# Recognition of TsaE by a Minibinder

The target was TsaE from Alphaproteobacteria, a protein involved in making the tRNA modification threonylcarbamoyladenosine. Its binding site comprised an exposed strand edge, neighboring loops and an acidic helix. All structures and binding effects described here were predicted by computation, not measured in a laboratory.

Target sequence: MATLLPDDAATAALGAELAADLAPGDLVLLEGDLGAGKTALARAIIRSLAGDPLLDVPSPTFALVQPYDTPRGPVLHADLYRLGDPREVEELGLLDNPEAIVLVEWAERAPEIVAAATLVVALAIPPGGEGRLVSVTRPQS

Starting binder, 66 residues: SDRLRMRFIPRYRGDGVLVRVDATNRRTGKRARSFFLVDAADFDSDSEANRYFRDNVESFFERLLR

Structure prediction before any mutation:
Amino acid sequence: MATLLPDDAATAALGAELAADLAPGDLVLLEGDLGAGKTALARAIIRSLAGDPLLDVPSPTFALVQPYDTPRGPVLHADLYRLGDPREVEELGLLDNPEAIVLVEWAERAPEIVAAATLVVALAIPPGGEGRLVSVTRPQS
Amino acid sequence: SDRLRMRFIPRYRGDGVLVRVDATNRRTGKRARSFFLVDAADFDSDSEANRYFRDNVESFFERLLR
């Protein structure tokens, strides 16, 4: 079941809802095609976890992993799109901190990250091109 | 920030380098680690591209660790 996010305010509201449900050890997959809004949703989540709606959350195009020190503990925001060798994922340390909340874009290149996921958020552009469709799933334990 | 301490730890893969950078703000003690992809030719040479890369990494950590 997918929900429509008609605008940026809806994305921010979803980010706050997700942040309220996240806890240390959660690993969130942000899925979707290029331009589907993964980074915008990640920004909304991180701003809510940090308690700072103006926090600068740049796209992780330059730095593969962007750490944040928040009142909710460490948050790692990773983008695996440019990673050439899936075996390099272990070097990034995404699974090494059980106190962290981890948000991963383009995780399909990293089977061990997918296997560790505790939440999956899938974004798509609807057929009409307006807004975003989102579905949220917690994988079975 | 008066001073950052940064350690660059490269791992070469063909014509690219995965660079781990461990940074410390000496004034505050705040620490962070991140990873960057750069062409090996740019990383291995004393070139304008290398200087640009290192300046951008420094700016990244200055913002992150202030």
């Amino acid at each position: 079941m997918a929900t429509l996010l008609p605008d940026d305010a809806a994305t921010a509201a979803l980010g706050a809802e997700l942040a309220a449900d996240l806890a240390p050890g959660d690993l969130v997959l942000l899925e979707g095609d290029l331009g589907a809004g993964k980074t915008a949703l990640a920004r909304a989540i991180i701003r809510s976890l940090a308690g700072d709606p103006l926090l600068d959350v740049p796209s992780p195009t330059f730095a593969l992993v962007q750490p944040y020190d928040t009142p909710r503990g460490p948050v790692l925001h990773a983008d695996l799109y440019r990673l050439g060798d899936p075996r390099e994922v272990e070097e990034l340390g995404l699974l090494d901190n059980p106190e962290a909340i981890v948000l991963v874009e383009w995780a399909e290149r990293a089977p061990e990250i997918v296997a560790a996921a505790t939440l999956v958020v899938a974004l798509a552009i609807p057929p009409g091109g307006e807004g975003r469709l989102v579905s949220v799933t917690r994988p079975q334990s | 920030s008066d001073r950052l301490r940064m350690r660059f730890i490269p791992r070469y893969r063909g014509d690219g380098v995965l660079v781990r950078v461990d940074a410390t703000n000496r004034r505050t003690g705040k620490r962070a680690r991140s990873f960057f992809l750069v062409d090996a030719a740019d990383f291995d040479s004393d070139s304008e591209a290398n200087r640009y890369f290192r300046d951008n990494v420094e700016s990244f950590f200055e913002r992150l660790l202030r």

The binder's third strand lay along target Leu64 and Val65, its second helix covered target Phe62 and Pro67, and its first strand offered arginines to target Asp85, Glu88 and Glu91. Each variant was built on and compared with the template, meaning the best design up to that point. Only an improvement replaced the template.

## 1. p.Phe35Val/p.Phe36Tyr

The binder bearing p.Phe35Val/p.Phe36Tyr was predicted to stick to the target about as well as the template. Val35 kept the packing against target Leu64, Val65 and Leu92 and added backbone pairing with Val65, but no longer reached Glu91. Binder Tyr36 gained a hydrogen bond to target Gln66, and the pose shifted. Gains and losses may have canceled.

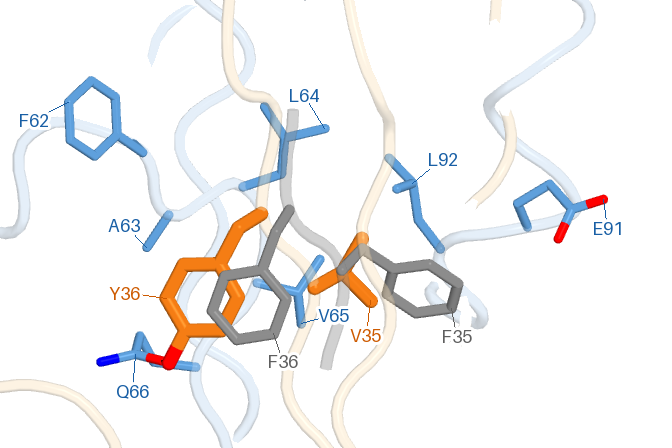
Edits p.Phe35Val/p.Phe36Tyr, with old side chains gray, new ones orange, and target residues including Phe62, Val65 and Gln66 blue. In every panel, a dashed line is a polar contact in that particular model; some don't hold up in repeat predictions, and the text doesn't count them.

## 2. p.Val57Thr

Once p.Val57Thr was made, the binder was expected to grip more loosely than the template. Val57 had rested against target Phe62. The variant could not be placed reliably, but exchanging a methyl for a hydroxyl plausibly spoiled a nonpolar contact.

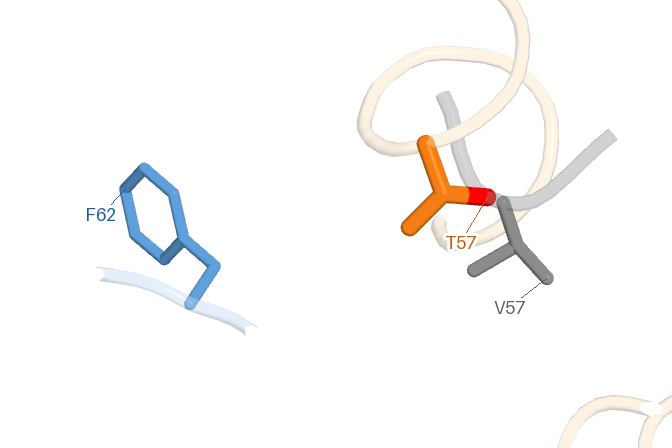
Edit p.Val57Thr beside target Phe62.

## 3. p.Phe60Gln

Modeling suggested that p.Phe60Gln loosened binding relative to the template. The original ring had lain against target Ala63 and Gln66. A flexible, polar amide probably covered that surface poorly, although the new geometry remained uncertain.

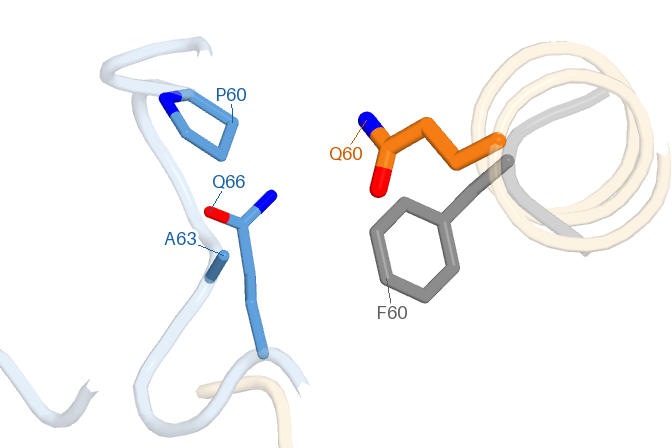
Edit p.Phe60Gln with target Pro60, Ala63 and Gln66.

## 4. p.Phe36Ile

For p.Phe36Ile, the predicted binding verdict was unfavorable. Phe36 had contacted target Phe62 and Ala63. No dependable arrangement emerged for the variant, but since isoleucine is also hydrophobic, the flat aromatic shape may have mattered.

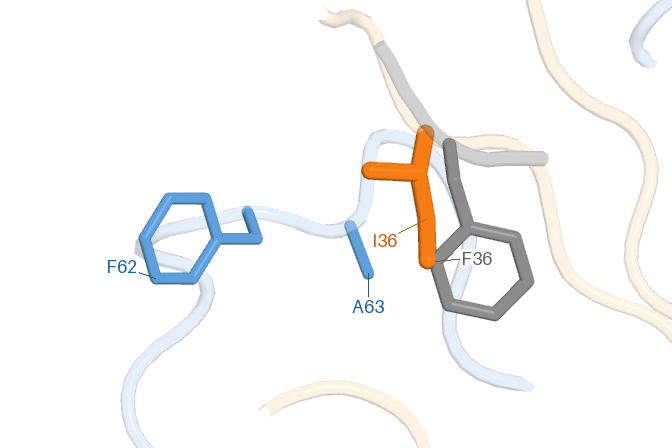
Edit p.Phe36Ile with target Phe62 and Ala63.

## 5. p.Ser34Trp

As far as computed binding went, p.Ser34Trp was detrimental. Ser34 had hydrogen-bonded to the backbone of target Val65. A bulky indole could have removed that bond and crowded the paired strands, though its placement was unresolved.

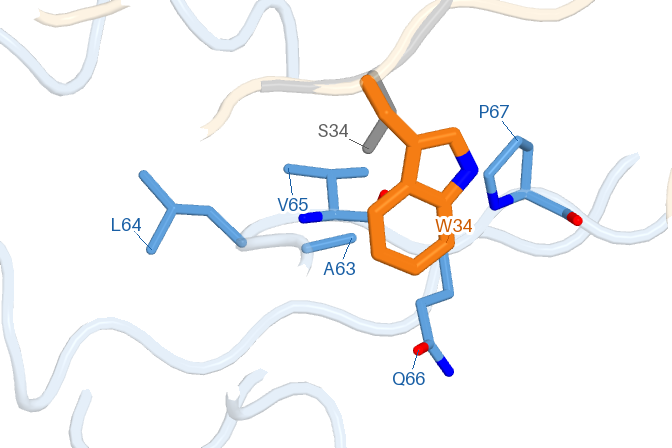
Edit p.Ser34Trp, laid onto the earlier design's pose, with target Ala63 through Pro67.

## 6. p.Leu37Phe

When introduced, p.Leu37Phe had essentially no effect on predicted binding. Leu37 had nestled against target Leu64 and Arg82. Without a trustworthy model of the new complex, it was unclear whether the ring did likewise. The starting design remained the template.

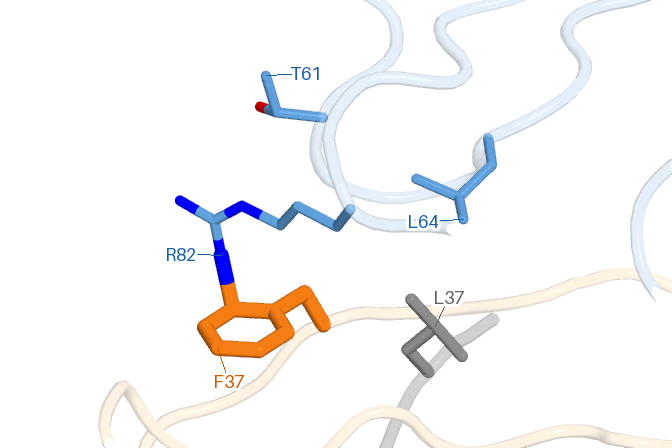
Edit p.Leu37Phe with target Thr61, Leu64 and Arg82.

## 7. p.Leu64Gln

The binder bearing p.Leu64Gln was predicted to stick better than the template, and replaced it. The binder's Leu64, in the second helix, had leaned on target Pro67, whereas glutamine only grazed target Gln66 and Pro67. Elsewhere, target Glu91 gained a salt bridge from binder Arg13 and packing from binder Leu18. The benefit may therefore have been indirect.

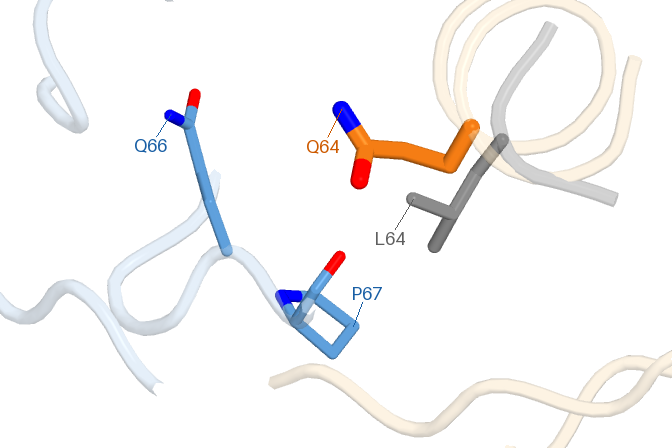
Edit p.Leu64Gln with target Gln66 and Pro67.

## 8. p.Asp39Glu

Once p.Asp39Glu was made, the binder was expected to grip far more loosely than the template. Asp39, in the third strand, had made no persistent target contact, and the variant's position was poorly defined. The contacts did not explain why one extra methylene cost so much.

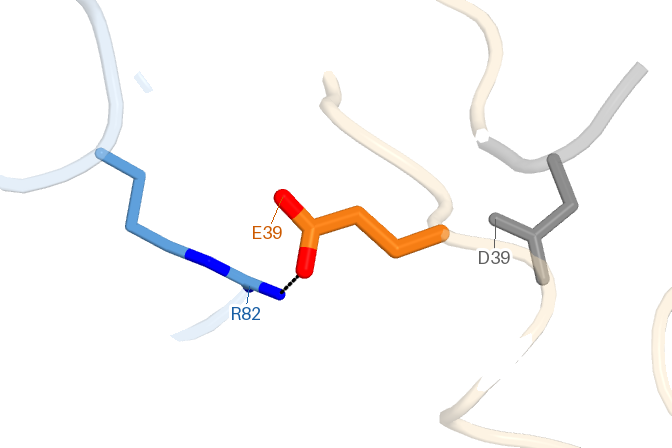
Edit p.Asp39Glu with target Arg82.

## 9. p.Phe36Tyr

The modeled complex suggested that p.Phe36Tyr tightened binding, and the edit was kept. Tyrosine preserved the aromatic packing against target Phe62 and Ala63 while the pose shifted. Binder Lys30 formed a salt bridge with target Asp69, and binder Ala32 met target Pro67. Binder Arg13 paired with target Glu88, leaving target Asp85 and the like-charged Arg87. Better charge matching may have contributed.

This edit had brought no gain in variant 1, where it accompanied p.Phe35Val on an earlier template, so its value apparently depended on context.

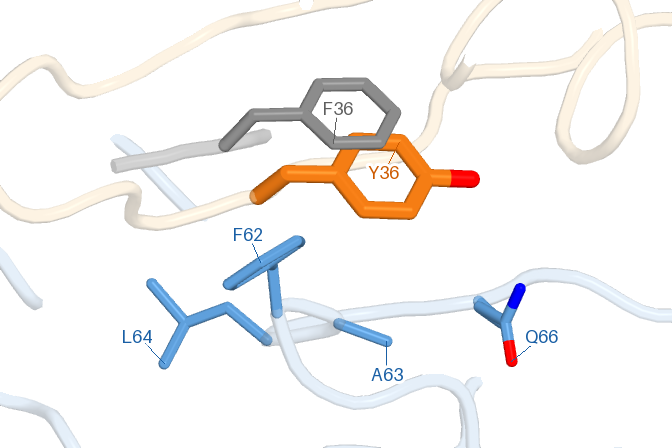
Edit p.Phe36Tyr with target Phe62, Ala63, Leu64 and Gln66.

## 10. p.Phe35Tyr

For p.Phe35Tyr, the computed binding verdict was unfavorable. Backbone pairing with target Leu64 and Val65 persisted, but packing against target Glu91 gave way to a hydrogen bond with its backbone. That bond perhaps failed to repay the cost of accommodating the hydroxyl and stripping away its water.

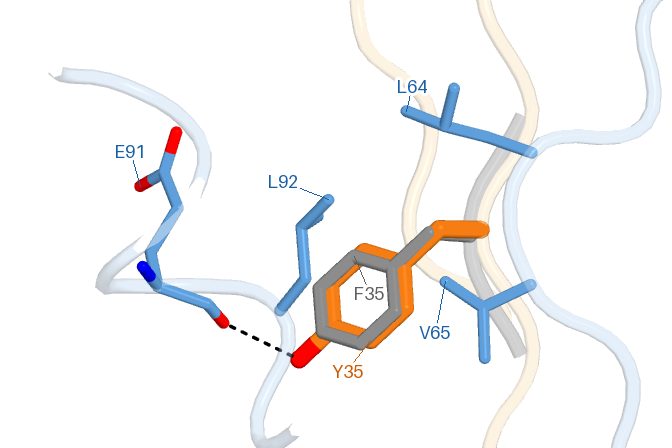
Edit p.Phe35Tyr with target Leu64, Val65, Glu91 and Leu92.

## 11. p.Phe43Tyr

As far as predicted binding went, p.Phe43Tyr was highly beneficial, and it entered the template. Phe43, in the first helix, had touched target Phe62, yet the tyrosine made no lasting target contact. Binder Asp42 also released target Phe62 and Arg82.

In exchange, binder Arg11 and Leu37 packed against target Glu91 and Leu64, respectively, and binder Tyr36 hydrogen-bonded to target Gln66. The more polar ring may have favored solvent and let the strands settle, although the contacts did not readily explain so large a gain.

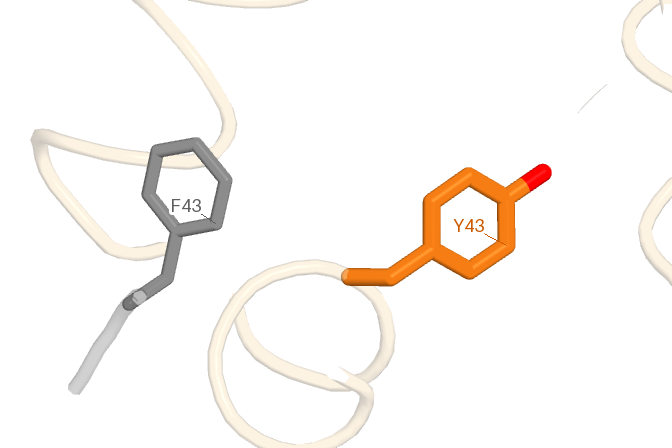
Edit p.Phe43Tyr, with the old binder laid onto the new pose and no target residue near enough to draw.

## 12. p.Tyr52Phe

When introduced, p.Tyr52Phe impaired predicted binding. Both rings, projecting from the second helix, met target Phe62, so the contacts left the value of the hydroxyl unexplained.

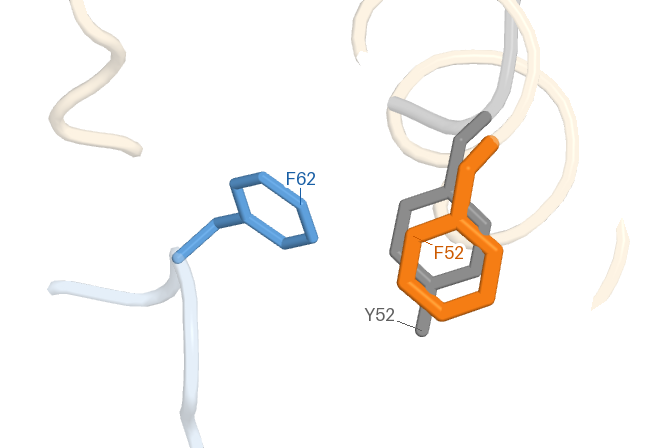
Edit p.Tyr52Phe beside target Phe62.

## 13. p.Leu37Glu/p.Phe60Arg

The binder bearing p.Leu37Glu/p.Phe60Arg was predicted to stick far worse than the template. Glu37 retained the leucine's contacts but brought negative charge near target Glu88. Binder Phe60 had spanned target Pro58, Gln66, Pro67 and Tyr68, of which arginine kept only Pro58. Repulsion and lost packing were both plausible causes, but the two edits could not be separated.

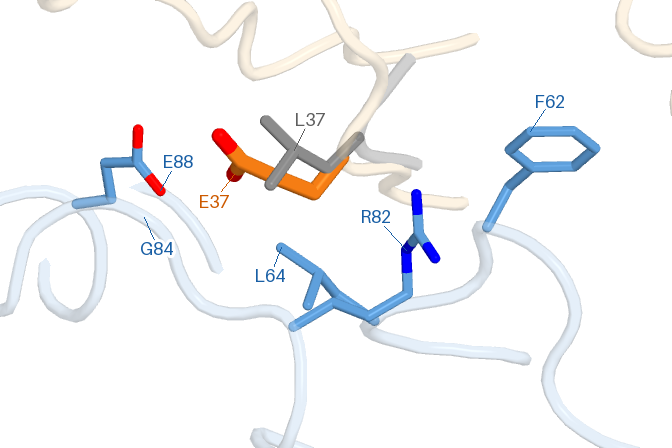
Edit p.Leu37Glu with target Phe62, Leu64, Arg82 and Glu88.

## 14. p.Phe35His

Once p.Phe35His was made, the binder was expected to grip about as tightly as the template, which stayed unchanged. Histidine maintained the strand pairing and the packing against target Val65 and Leu92. It lost target Glu91, and binder Tyr36 lost its hydrogen bond to target Gln66, suggesting that neither contact was essential.

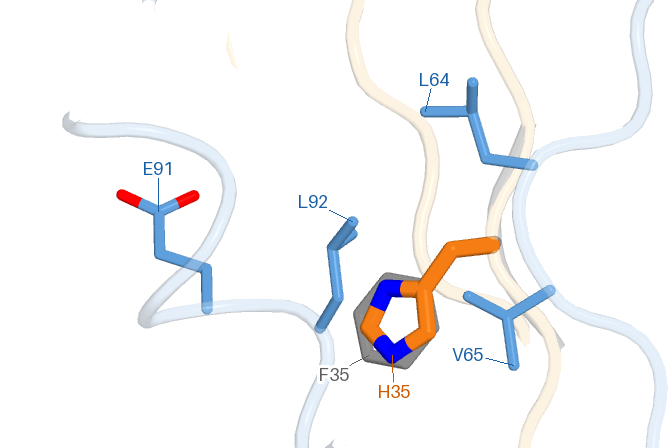
Edit p.Phe35His with target Leu64, Val65, Glu91 and Leu92.

## 15. p.Leu37Trp

The modeled complex suggested that p.Leu37Trp loosened binding. The indole kept the leucine's partners and also reached target Gly84. However, binder Ala32 and Phe61 parted from target Pro67, and binder Asn56 from target Phe62. The extra bulk may have levered other parts of the interface apart.

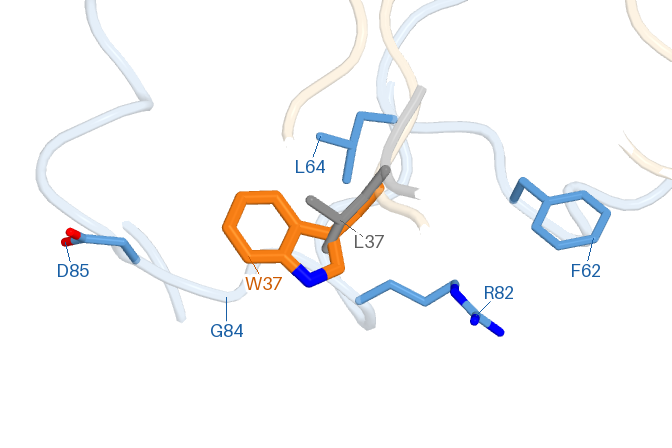
Edit p.Leu37Trp with target Phe62, Leu64, Arg82 and Gly84.

## 16. p.Leu18Ile/p.Phe35His

For p.Leu18Ile/p.Phe35His, the predicted binding verdict was favorable, and both edits were carried forward. Leu18, in the second strand, had only brushed target Leu64, Glu91 and Leu92, whereas the β-branched isoleucine packed against target Leu64 and Glu88. Binder His35 made the same contacts as in variant 14. Because histidine alone had been neutral on this template, the gain probably came from isoleucine, by itself or in cooperation with histidine.

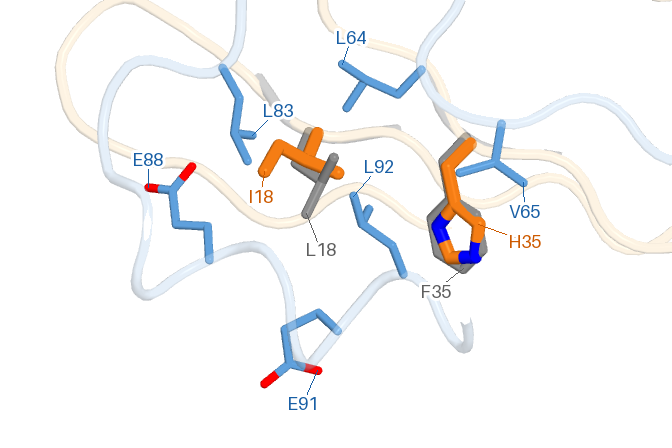
Edits p.Leu18Ile/p.Phe35His with target Leu64, Val65, Glu88, Glu91 and Leu92.

## 17. p.Phe60Tyr

As far as computed binding went, p.Phe60Tyr was strongly detrimental. The ring still covered target Pro58, Gln66, Pro67 and Tyr68, and it added a hydrogen bond to the Pro67 backbone. These contacts did not account for the loss, though burying a hydroxyl may have been costly.

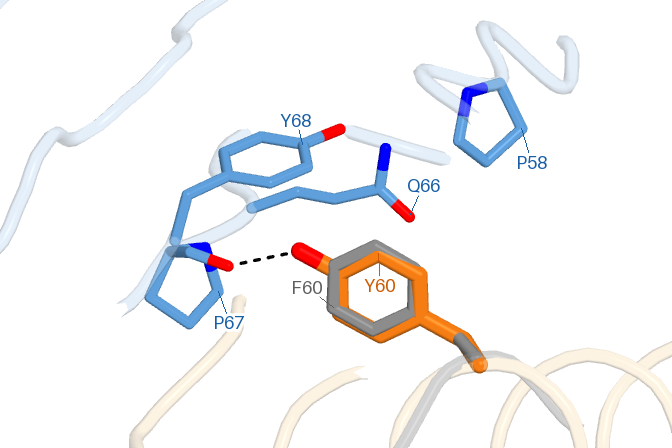
Edit p.Phe60Tyr with target Pro58, Gln66, Pro67 and Tyr68.

## The resulting design

The best design was variant 16, which carried p.Leu18Ile/p.Phe35His/p.Phe36Tyr/p.Phe43Tyr/p.Leu64Gln. It was predicted to bind far better than the starting binder, and its interface was modeled with confidence.

Final sequence: SDRLRMRFIPRYRGDGVIVRVDATNRRTGKRARSHYLVDAADYDSDSEANRYFRDNVESFFERQLR

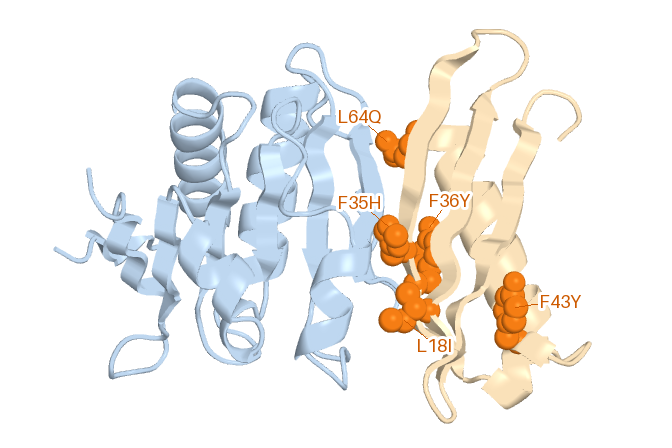
The whole final complex, with the target pale blue, the binder pale orange, and side chains that differ from the start as orange spheres.

## What TsaE asked of a binder

The predictions favored strand pairing, with the backbone of binder positions 35 and 37 bonded to target Phe62, Leu64 and Val65. Position 35 accepted phenylalanine or histidine, position 36 did best with tyrosine, and medium-sized hydrophobic side chains at 18 and 37 suited target Leu64.

Two packing clusters accompanied this pairing. Binder Tyr36, Val38, Tyr52, Phe53 and Asn56 surrounded target Phe62, while binder Phe60 covered target Pro58 and Gln66 through Tyr68. Around them, binder Arg11, Arg13, Lys30 and Arg63 formed salt bridges with target Glu91, Glu88, Asp69 and Asp56, respectively. The more polar tyrosine and glutamine were preferred at binder positions 43 and 64.

On the binder, the predictions argued against tryptophan at 34 or 37, isoleucine at 36, added polarity at 57 or 60, lengthening Asp39, removing the Tyr52 hydroxyl, and charging 37 and 60 together. They also disfavored tyrosine at 35 and 60, even though it made a new hydrogen bond to the target in each place.